# Mutations in a minibinder against a Verrucomicrobiaceae C40 family peptidase

The target was a C40 family peptidase from Verrucomicrobiaceae.

Target sequence: MAIGGEISAQGQQFMSTSAASRVYRPTSMAYGYPQYLHYNGKYAAAPAGVPPAIYRAVTAANELQGKPYKWGGGHRQLHDRGYDCSGSVSYILFKAGLIRGPMTSSEFRRIGRPGPGRWLNLYVSGDHVFVSICGLRFDTSDYGSNRGDGPKWRPTARKFPGFEVRHLPGL

Starting binder sequence: DEEEDEDEFEYTEEMKVRSLIIIDIQGMLDKLDEIEAEGDSPEVKIMKKILEYLLKKLKREEEADMQ

The two are predicted to dock like this:
Amino acid sequence: MAIGGEISAQGQQFMSTSAASRVYRPTSMAYGYPQYLHYNGKYAAAPAGVPPAIYRAVTAANELQGKPYKWGGGHRQLHDRGYDCSGSVSYILFKAGLIRGPMTSSEFRRIGRPGPGRWLNLYVSGDHVFVSICGLRFDTSDYGSNRGDGPKWRPTARKFPGFEVRHLPGL
Amino acid sequence: DEEEDEDEFEYTEEMKVRSLIIIDIQGMLDKLDEIEAEGDSPEVKIMKKILEYLLKKLKREEEADMQ
Repeated sequence: MAIGGEISAQGQQFMSTSAASRVYRPTSMAYGYPQYLHYNGKYAAAPAGVPPAIYRAVTAANELQGKPYKWGGGHRQLHDRGYDCSGSVSYILFKAGLIRGPMTSSEFRRIGRPGPGRWLNLYVSGDHVFVSICGLRFDTSDYGSNRGDGPKWRPTARKFPGFEVRHLPGL
Repeated sequence: DEEEDEDEFEYTEEMKVRSLIIIDIQGMLDKLDEIEAEGDSPEVKIMKKILEYLLKKLKREEEADMQ
């Protein structure tokens, strides 16, 4: 009775909204030369054959390793003493030549196209954003953390219920 | 699945080897910073200066390749 009537298109919309990949799991967590990012425990190197923007994004992400979390960090100045989630992603994408200035998590929800790309994916909610680059997560926090410990490569899994996955054209 | 990226390929195996060396040097410098925080060492300071010089040189070459 309740099954047939109330699980209409609205029920599917709720499932679709929460149906984004539940858990991000890195595809390469140790040294390697496959098509994925080479990660040494703190820094990473892109595999050969990536577009220049992906190389620049990886280089920019390395520059943020060790920076603390800072509310509003990266939004008023590019080179900041700390970064928040959207400020750190803005840094990476700006240095890669992919955006013109800092963006908020809300603005990232409309970036590019929906769905995964080939090298760089954005995972966006109303109040958080992180990326994966060549199979490795770059993020300011882990699931369940209030603020996180700042932007860095993270070889661990992360839940992201309610996030949208987006990519930039060609990437 | 490679259609849009074929014309923009610039990152070679040679550049990847340099990137791997760069990140190894960065890791060594971070480790030397940890050692230095526990006490002064002339040997650590010399090693850091050499590694910082090499890192700066390699990063300049990296930036030139991406111009």

Every structure and binding effect described here was predicted by computation, not measured.

## Met66 to Phe

The first mutant placed Phe at Met66, a residue in the binder's second helix that lay against target Tyr55 and Arg56 and hydrogen-bonded to Arg56 through its backbone. The mutation was predicted to be damaging, and the starting design remained the parent sequence. Phe66 touched only Tyr55, suggesting that a rigid ring fitted this site less well than flexible Met.

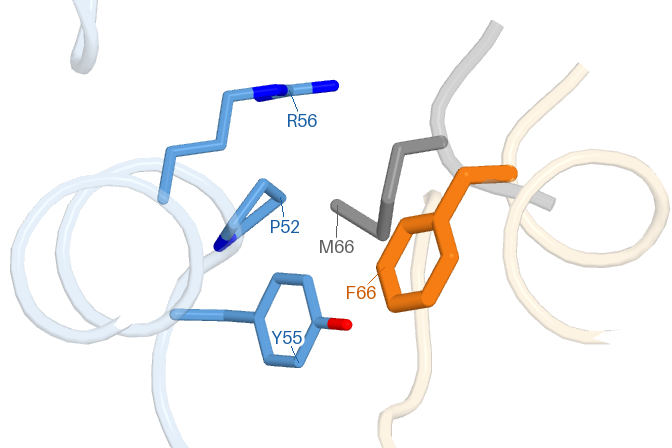
Binder Met66 to Phe near target Pro52, Tyr55 and Arg56, with the old side chain gray, the new one orange and target residues blue. Here and below, any dashes link polar atoms that lie close in one sampled model; the text counts only contacts that most of the models share.

## Glu2 to Tyr

Glu2, in the binder's N-terminal loop, had no lasting target contact. Its replacement by Tyr was predicted to be advantageous and entered the parent sequence. Tyr2 met target Ala53, Leu98 and Leu171, a nonpolar patch probably better suited to a ring than to a carboxylate. Binder Glu8 also gained contact with target Pro52 and a salt bridge to Arg56, while binder Met66 stopped packing against that arginine.

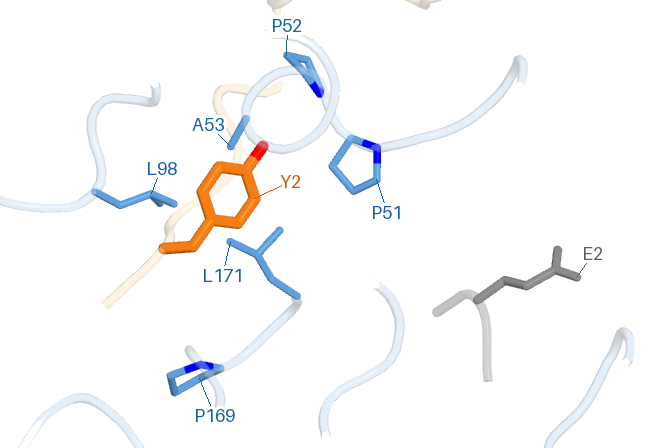
Binder Glu2 to Tyr near target Ala53, Leu98 and Leu171, with the old binder superimposed on the new pose.

## Asp1 to Glu, Glu13 to Ala and Asp30 to Thr

This mutant combined Asp1 to Glu in the binder's loop with Glu13 to Ala and Asp30 to Thr in its first helix. Asp1 had grazed target Gly112 and Pro169, Glu13 had rested on target Ala48, and Asp30 had formed a salt bridge with target Lys42 and a hydrogen bond with Tyr43. The combination was predicted to be severely damaging and was discarded. No reliable binding arrangement emerged. Losing the polar bonds of Asp30 was a plausible cause, but the three effects could not be separated.

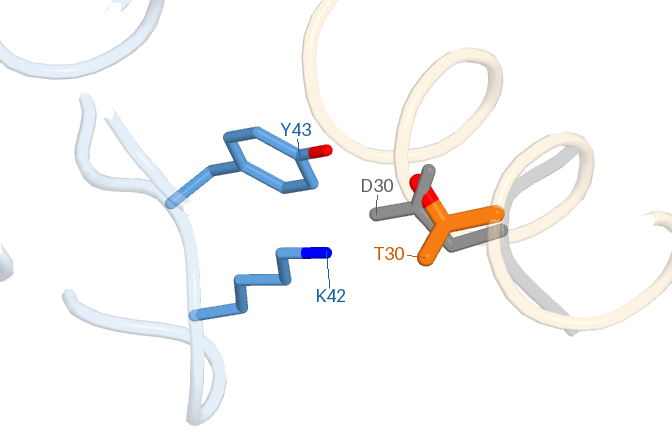
Binder Asp30 to Thr near target Lys42 and Tyr43, with the mutant superimposed on the earlier pose.

## Ile23 to Val

Val replaced the binder's first-helix Ile23, which touched target Asn40, Tyr43 and Ala44 and made a backbone hydrogen bond to Asn40. This was predicted to be highly damaging, so the parent sequence kept Ile. The mutant could not be placed on the target with confidence, leaving no contacts to explain why one carbon mattered so much in this background.

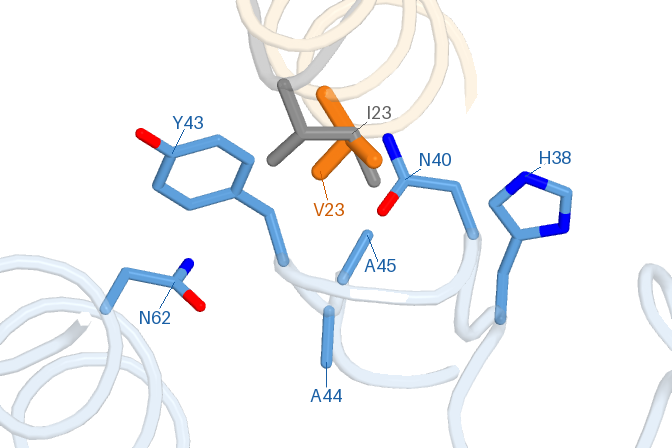
Binder Ile23 to Val near target Asn40, Tyr43 and Ala44.

## Gln26 to Met

Gln26, which lay against target Tyr43 from the binder's first helix, was changed to Met. The mutation was predicted to be advantageous and was carried forward. Met26 touched the same tyrosine, so the gain may have come from covering an aromatic ring with a nonpolar thioether instead of an amide, which is costlier to remove from water.

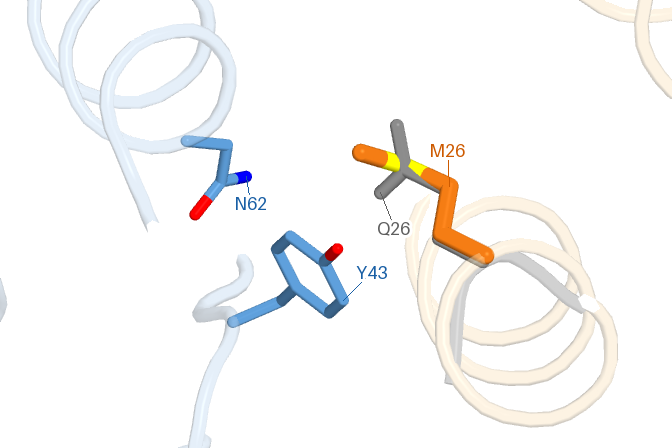
Binder Gln26 to Met near target Tyr43 and Asn62.

## Leu20 to Val

In the same helix, binder Leu20 contacted target His38 and Ala45. Shortening it to Val was predicted to be advantageous, and this mutant became the parent sequence. Val20 retained only His38, while binder Asp24, one turn away, gained a hydrogen bond to target Asn40. The smaller side chain may have let the helix settle into a position that allowed this bond.

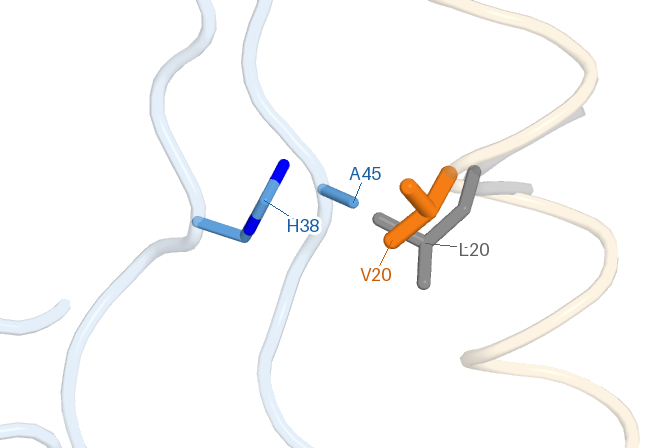
Binder Leu20 to Val near target His38 and Ala45.

## Asp30 to Pro

Pro was introduced at binder Asp30, the helical residue that paired with target Lys42 and hydrogen-bonded to Tyr43. Predicted to be severely damaging, the mutation was dropped. Pro30 held no persistent target contact. The loss of the carboxylate probably contributed, as may proline's lack of the backbone amide hydrogen that helices use for bonding.

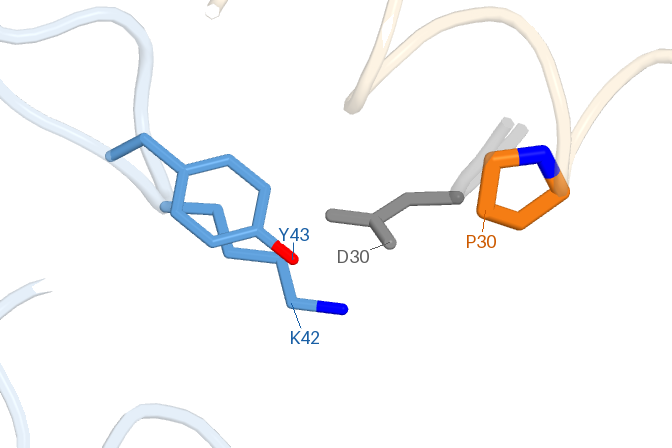
Binder Asp30 to Pro near target Lys42 and Tyr43.

## Asp1 to Val

At the binder's N-terminus, Asp1 by now formed a salt bridge with target Arg113 and touched Pro169. Its mutation to Val was predicted to be tolerated, with no clear change, and the parent sequence kept Asp. Val1 preserved only the Pro169 contact, which suggested that the terminal salt bridge contributed little.

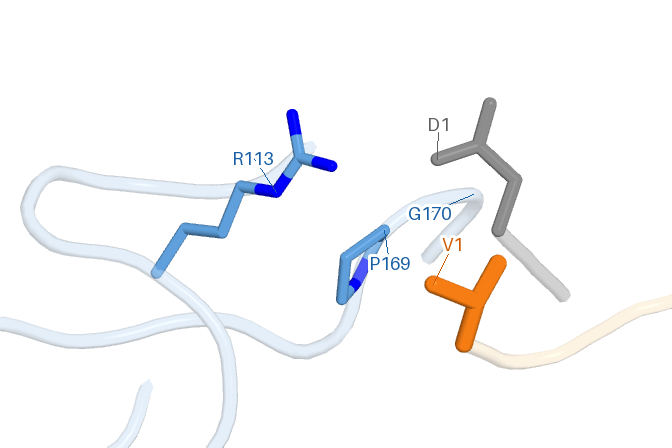
Binder Asp1 to Val near target Arg113, Pro169 and Gly170.

## Thr12 to Met

Met replaced Thr12, a loop residue just before the binder's first helix that only brushed target Ala48. The effect was predicted to be strongly damaging, and Thr was retained. Met12 packed against Ala48, but the binder shifted. Its Glu63 reached target Tyr55, its Asp1 lost target Pro169, and its Tyr2 lost target Ala53 and Leu171. Accommodating the longer side chain apparently cost contacts elsewhere.

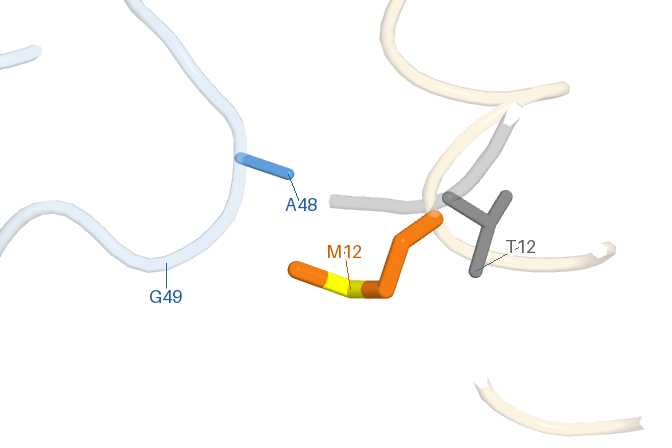
Binder Thr12 to Met near target Ala48 and Gly49, with the old binder superimposed on the new pose.

## Met66 to Tyr

Binder Met66, now touching only target Tyr55 from the second helix, was changed to Tyr. This was predicted to be highly damaging and was not adopted. Tyr66 still met Tyr55, but binder Tyr2 lost target Ala53. Together with the Phe mutant, this suggested that aromatic rings fitted position 66 poorly, although the contacts hardly explained the size of the penalty.

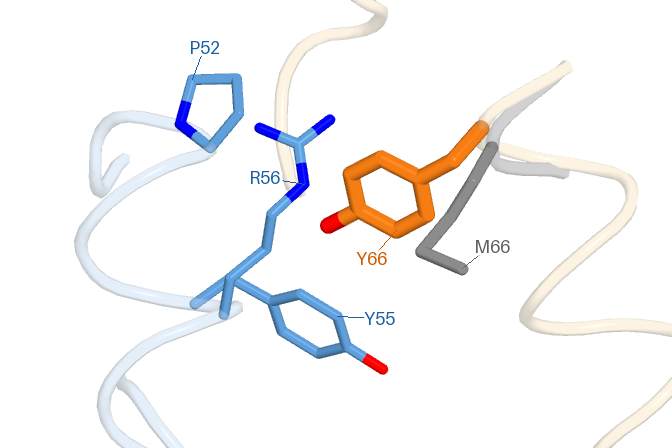
Binder Met66 to Tyr near target Pro52, Tyr55 and Arg56.

## Lys16 to Phe

Lys16, in the binder's first helix, lay against target Pro47 and Ala48. Phe here was predicted to be tolerated without clear benefit, leaving the parent sequence unchanged. The ring kept both contacts and added target His38, Ala45 and Ala46, so a wider footprint alone did not strengthen predicted binding.

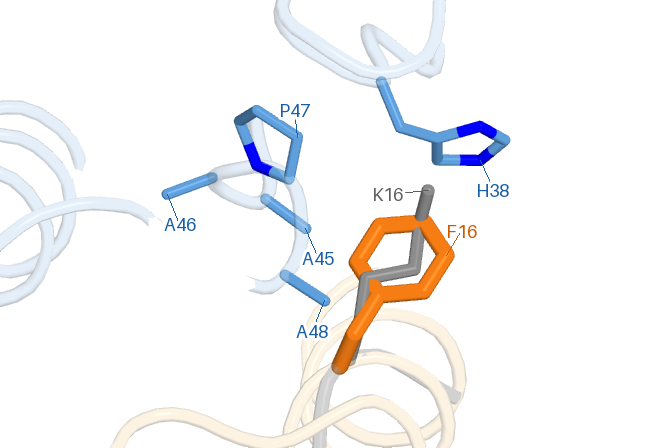
Binder Lys16 to Phe near target His38, Ala45, Ala46, Pro47 and Ala48.

## Glu8 to Trp

Trp was substituted for Glu8, a binder loop residue that touched target Pro52 and formed a salt bridge with Arg56. The mutation was predicted to be damaging and was set aside. Trp8 kept Pro52 but lacked the salt bridge, and binder Asp1 lost target Pro169. The bulky indole may have disturbed the placement of the N-terminal loop.

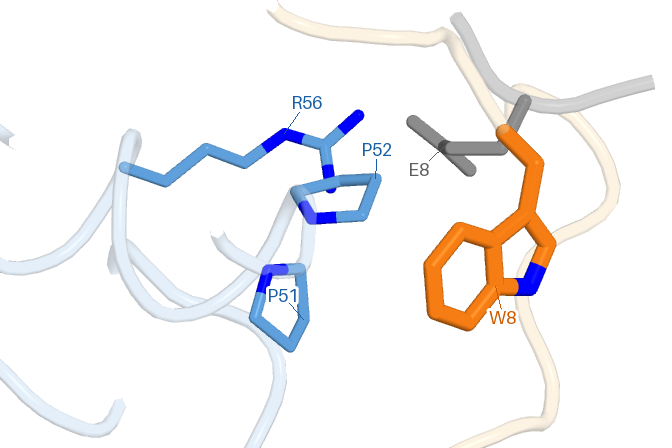
Binder Glu8 to Trp near target Pro51, Pro52 and Arg56.

## Ile23 to Val, Gly27 to Tyr and Glu62 to Gln

This mutant joined Ile23 to Val and Gly27 to Tyr in the binder's first helix with Glu62 to Gln in its second. Ile23 had contacted target Asn40, Tyr43, Ala44 and Ala45, Gly27 had scarcely reached target Tyr43, and Glu62 had hydrogen-bonded to target Tyr55. The set was predicted to be advantageous, and all three mutations entered the parent sequence.

Tyr27 now covered target Asn40, Lys42 and Tyr43. Val23 kept its backbone bond to Asn40 but packed only against Tyr43 and Ala44, Gln62 merely grazed Tyr55, and binder Asp24 gained a hydrogen bond to target His38. Filling the space beside Gly27 may have compensated for the previously damaging Val23, but no single mutation could be credited.

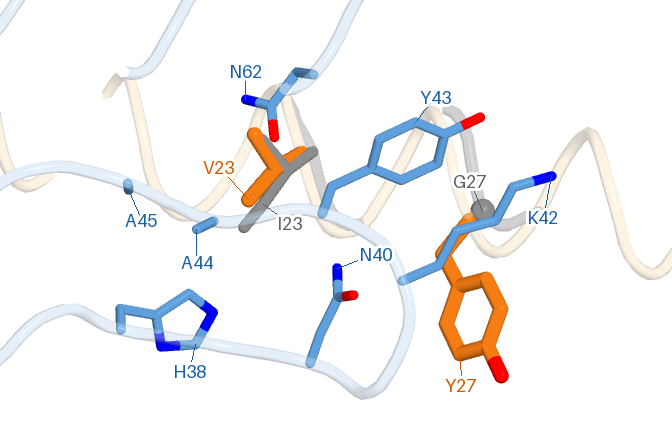
Binder Ile23 to Val and Gly27 to Tyr near target His38, Asn40, Lys42, Tyr43 and Ala44.

## Tyr27 to Leu

Binder Tyr27, lying across target Asn40, Lys42 and Tyr43, was next changed to Leu. The exchange was predicted to be tolerated, making little difference, and Tyr stayed. Leu27 reached the same three residues, implying that neither the aromatic ring nor its hydroxyl was essential.

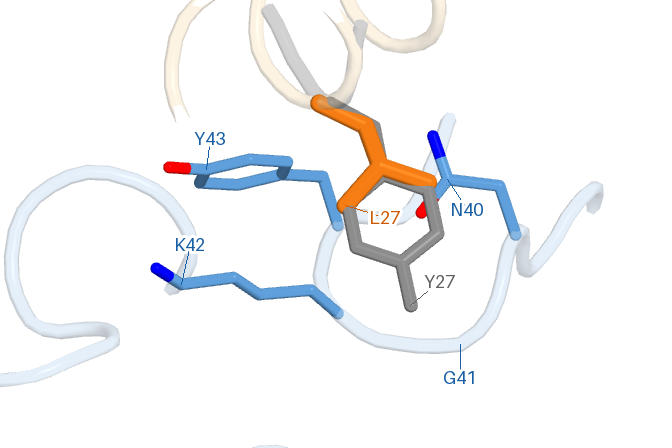
Binder Tyr27 to Leu near target Asn40, Gly41, Lys42 and Tyr43.

## Lys16 to Asn

Asn replaced binder Lys16, the first-helix neighbor of target Pro47 and Ala48. It was predicted to be tolerated, with a neutral effect, and was not carried forward. Asn16 kept Ala48 and traded Pro47 for a hydrogen bond to the backbone of target Ala46. With Lys, Phe and Asn faring alike, this position appeared permissive.

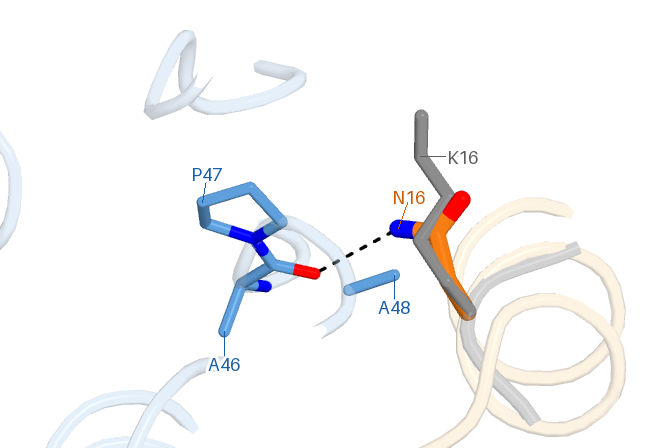
Binder Lys16 to Asn near target Ala46, Pro47 and Ala48.

## Val23 to Ile

Binder Val23, which touched target Tyr43 and Ala44 and bonded through its backbone to Asn40, was returned to Ile. The reversal was predicted to be tolerated with no real gain, so the parent sequence kept Val. Ile23 regained packing against target Asn40 and Ala45, and binder Tyr27 reached target Gly41, but binder Asp24 lost its bond to target His38. These changes may have offset one another. The earlier preference for Ile evidently depended on the surrounding sequence.

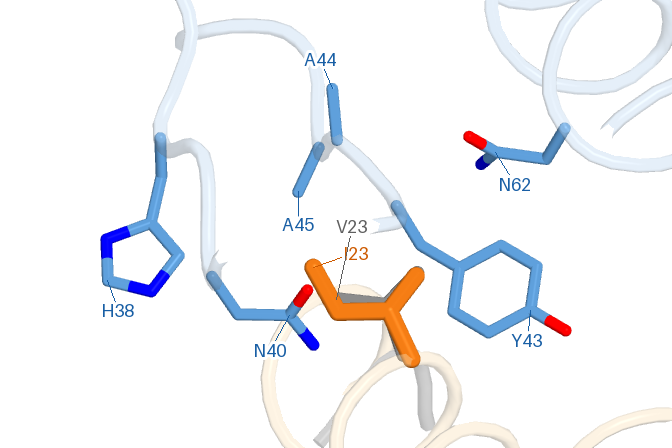
Binder Val23 to Ile near target His38, Asn40, Tyr43, Ala44 and Ala45.

## Glu8 to Thr

In the binder's loop, Glu8 still touched target Pro52 and paired with Arg56. Changing it to Thr was predicted to be tolerated, and the parent sequence stood. Thr8 had no stable target contact, but binder Asp7 took over the salt bridge to Arg56, possibly cushioning the loss.

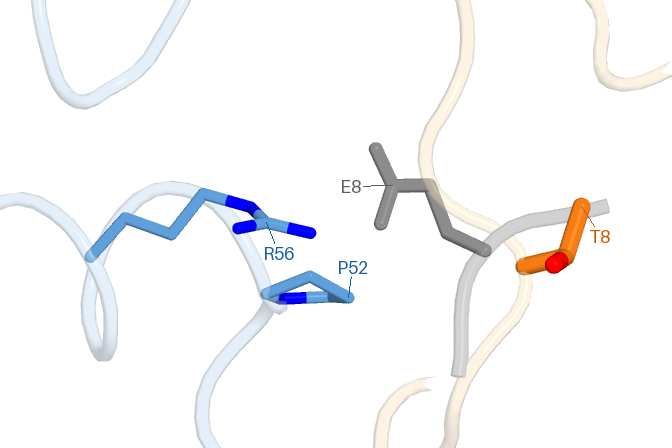
Binder Glu8 to Thr near target Pro52 and Arg56.

## Glu8 to Lys

Mutation of binder Glu8 to Lys reversed the charge of the residue that touched target Pro52 and Arg56. This too was predicted to be tolerated, with no evident change, and Glu was kept. Lys8 made no lasting contact and no substitute salt bridge appeared. The charge pair therefore seemed dispensable, and the penalty for Trp more likely reflected its bulk.

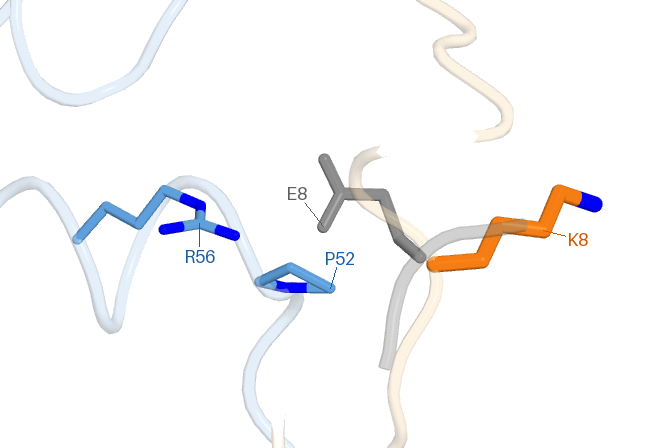
Binder Glu8 to Lys near target Pro52 and Arg56.

## The resulting design

The best design carried Glu2 to Tyr, Leu20 to Val, Ile23 to Val, Gln26 to Met, Gly27 to Tyr and Glu62 to Gln. Together these were predicted to be highly advantageous relative to the start, and the interface was modelled with confidence.

Final binder sequence: DYEEDEDEFEYTEEMKVRSVIIVDIMYMLDKLDEIEAEGDSPEVKIMKKILEYLLKKLKREQEADMQ

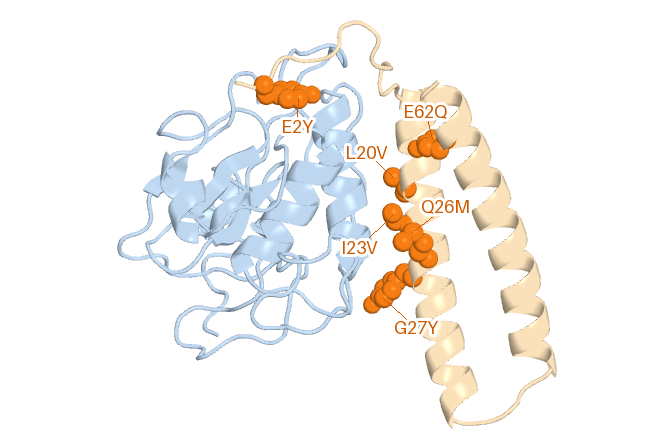
The final complex, with the target pale blue, the binder pale orange and the side chains that differ from the start as orange spheres.

## What the predictions favored

The predictions favored a first helix lying along the target from His38 to Ala48. Around target Tyr43, they preferred nonpolar Met to Gln at binder position 26 and favored Asp30, which also paired with target Lys42. Tyr or Leu served at binder position 27, and Val was preferred to Leu at 20, beside an Asp24 that bonded to target His38 and Asn40. Ile suited position 23 in both backgrounds, whereas Val was accepted only alongside the mutations at 27 and 62.

Outside that helix, binder Tyr2 was favored against target Leu98, and flexible Met66 against target Tyr55. Binder Phe9 and Tyr11 also met Tyr55, and Tyr11 hydrogen-bonded to the target backbone at Ala46 and Gly49, although neither position was varied. Binder positions 1, 8 and 16 accepted changes of charge.

The changes to avoid in the binder, according to the predictions, were aromatic rings at 66, Trp at 8, Met at 12, Pro at 30, and the combination of Glu1, Ala13 and Thr30.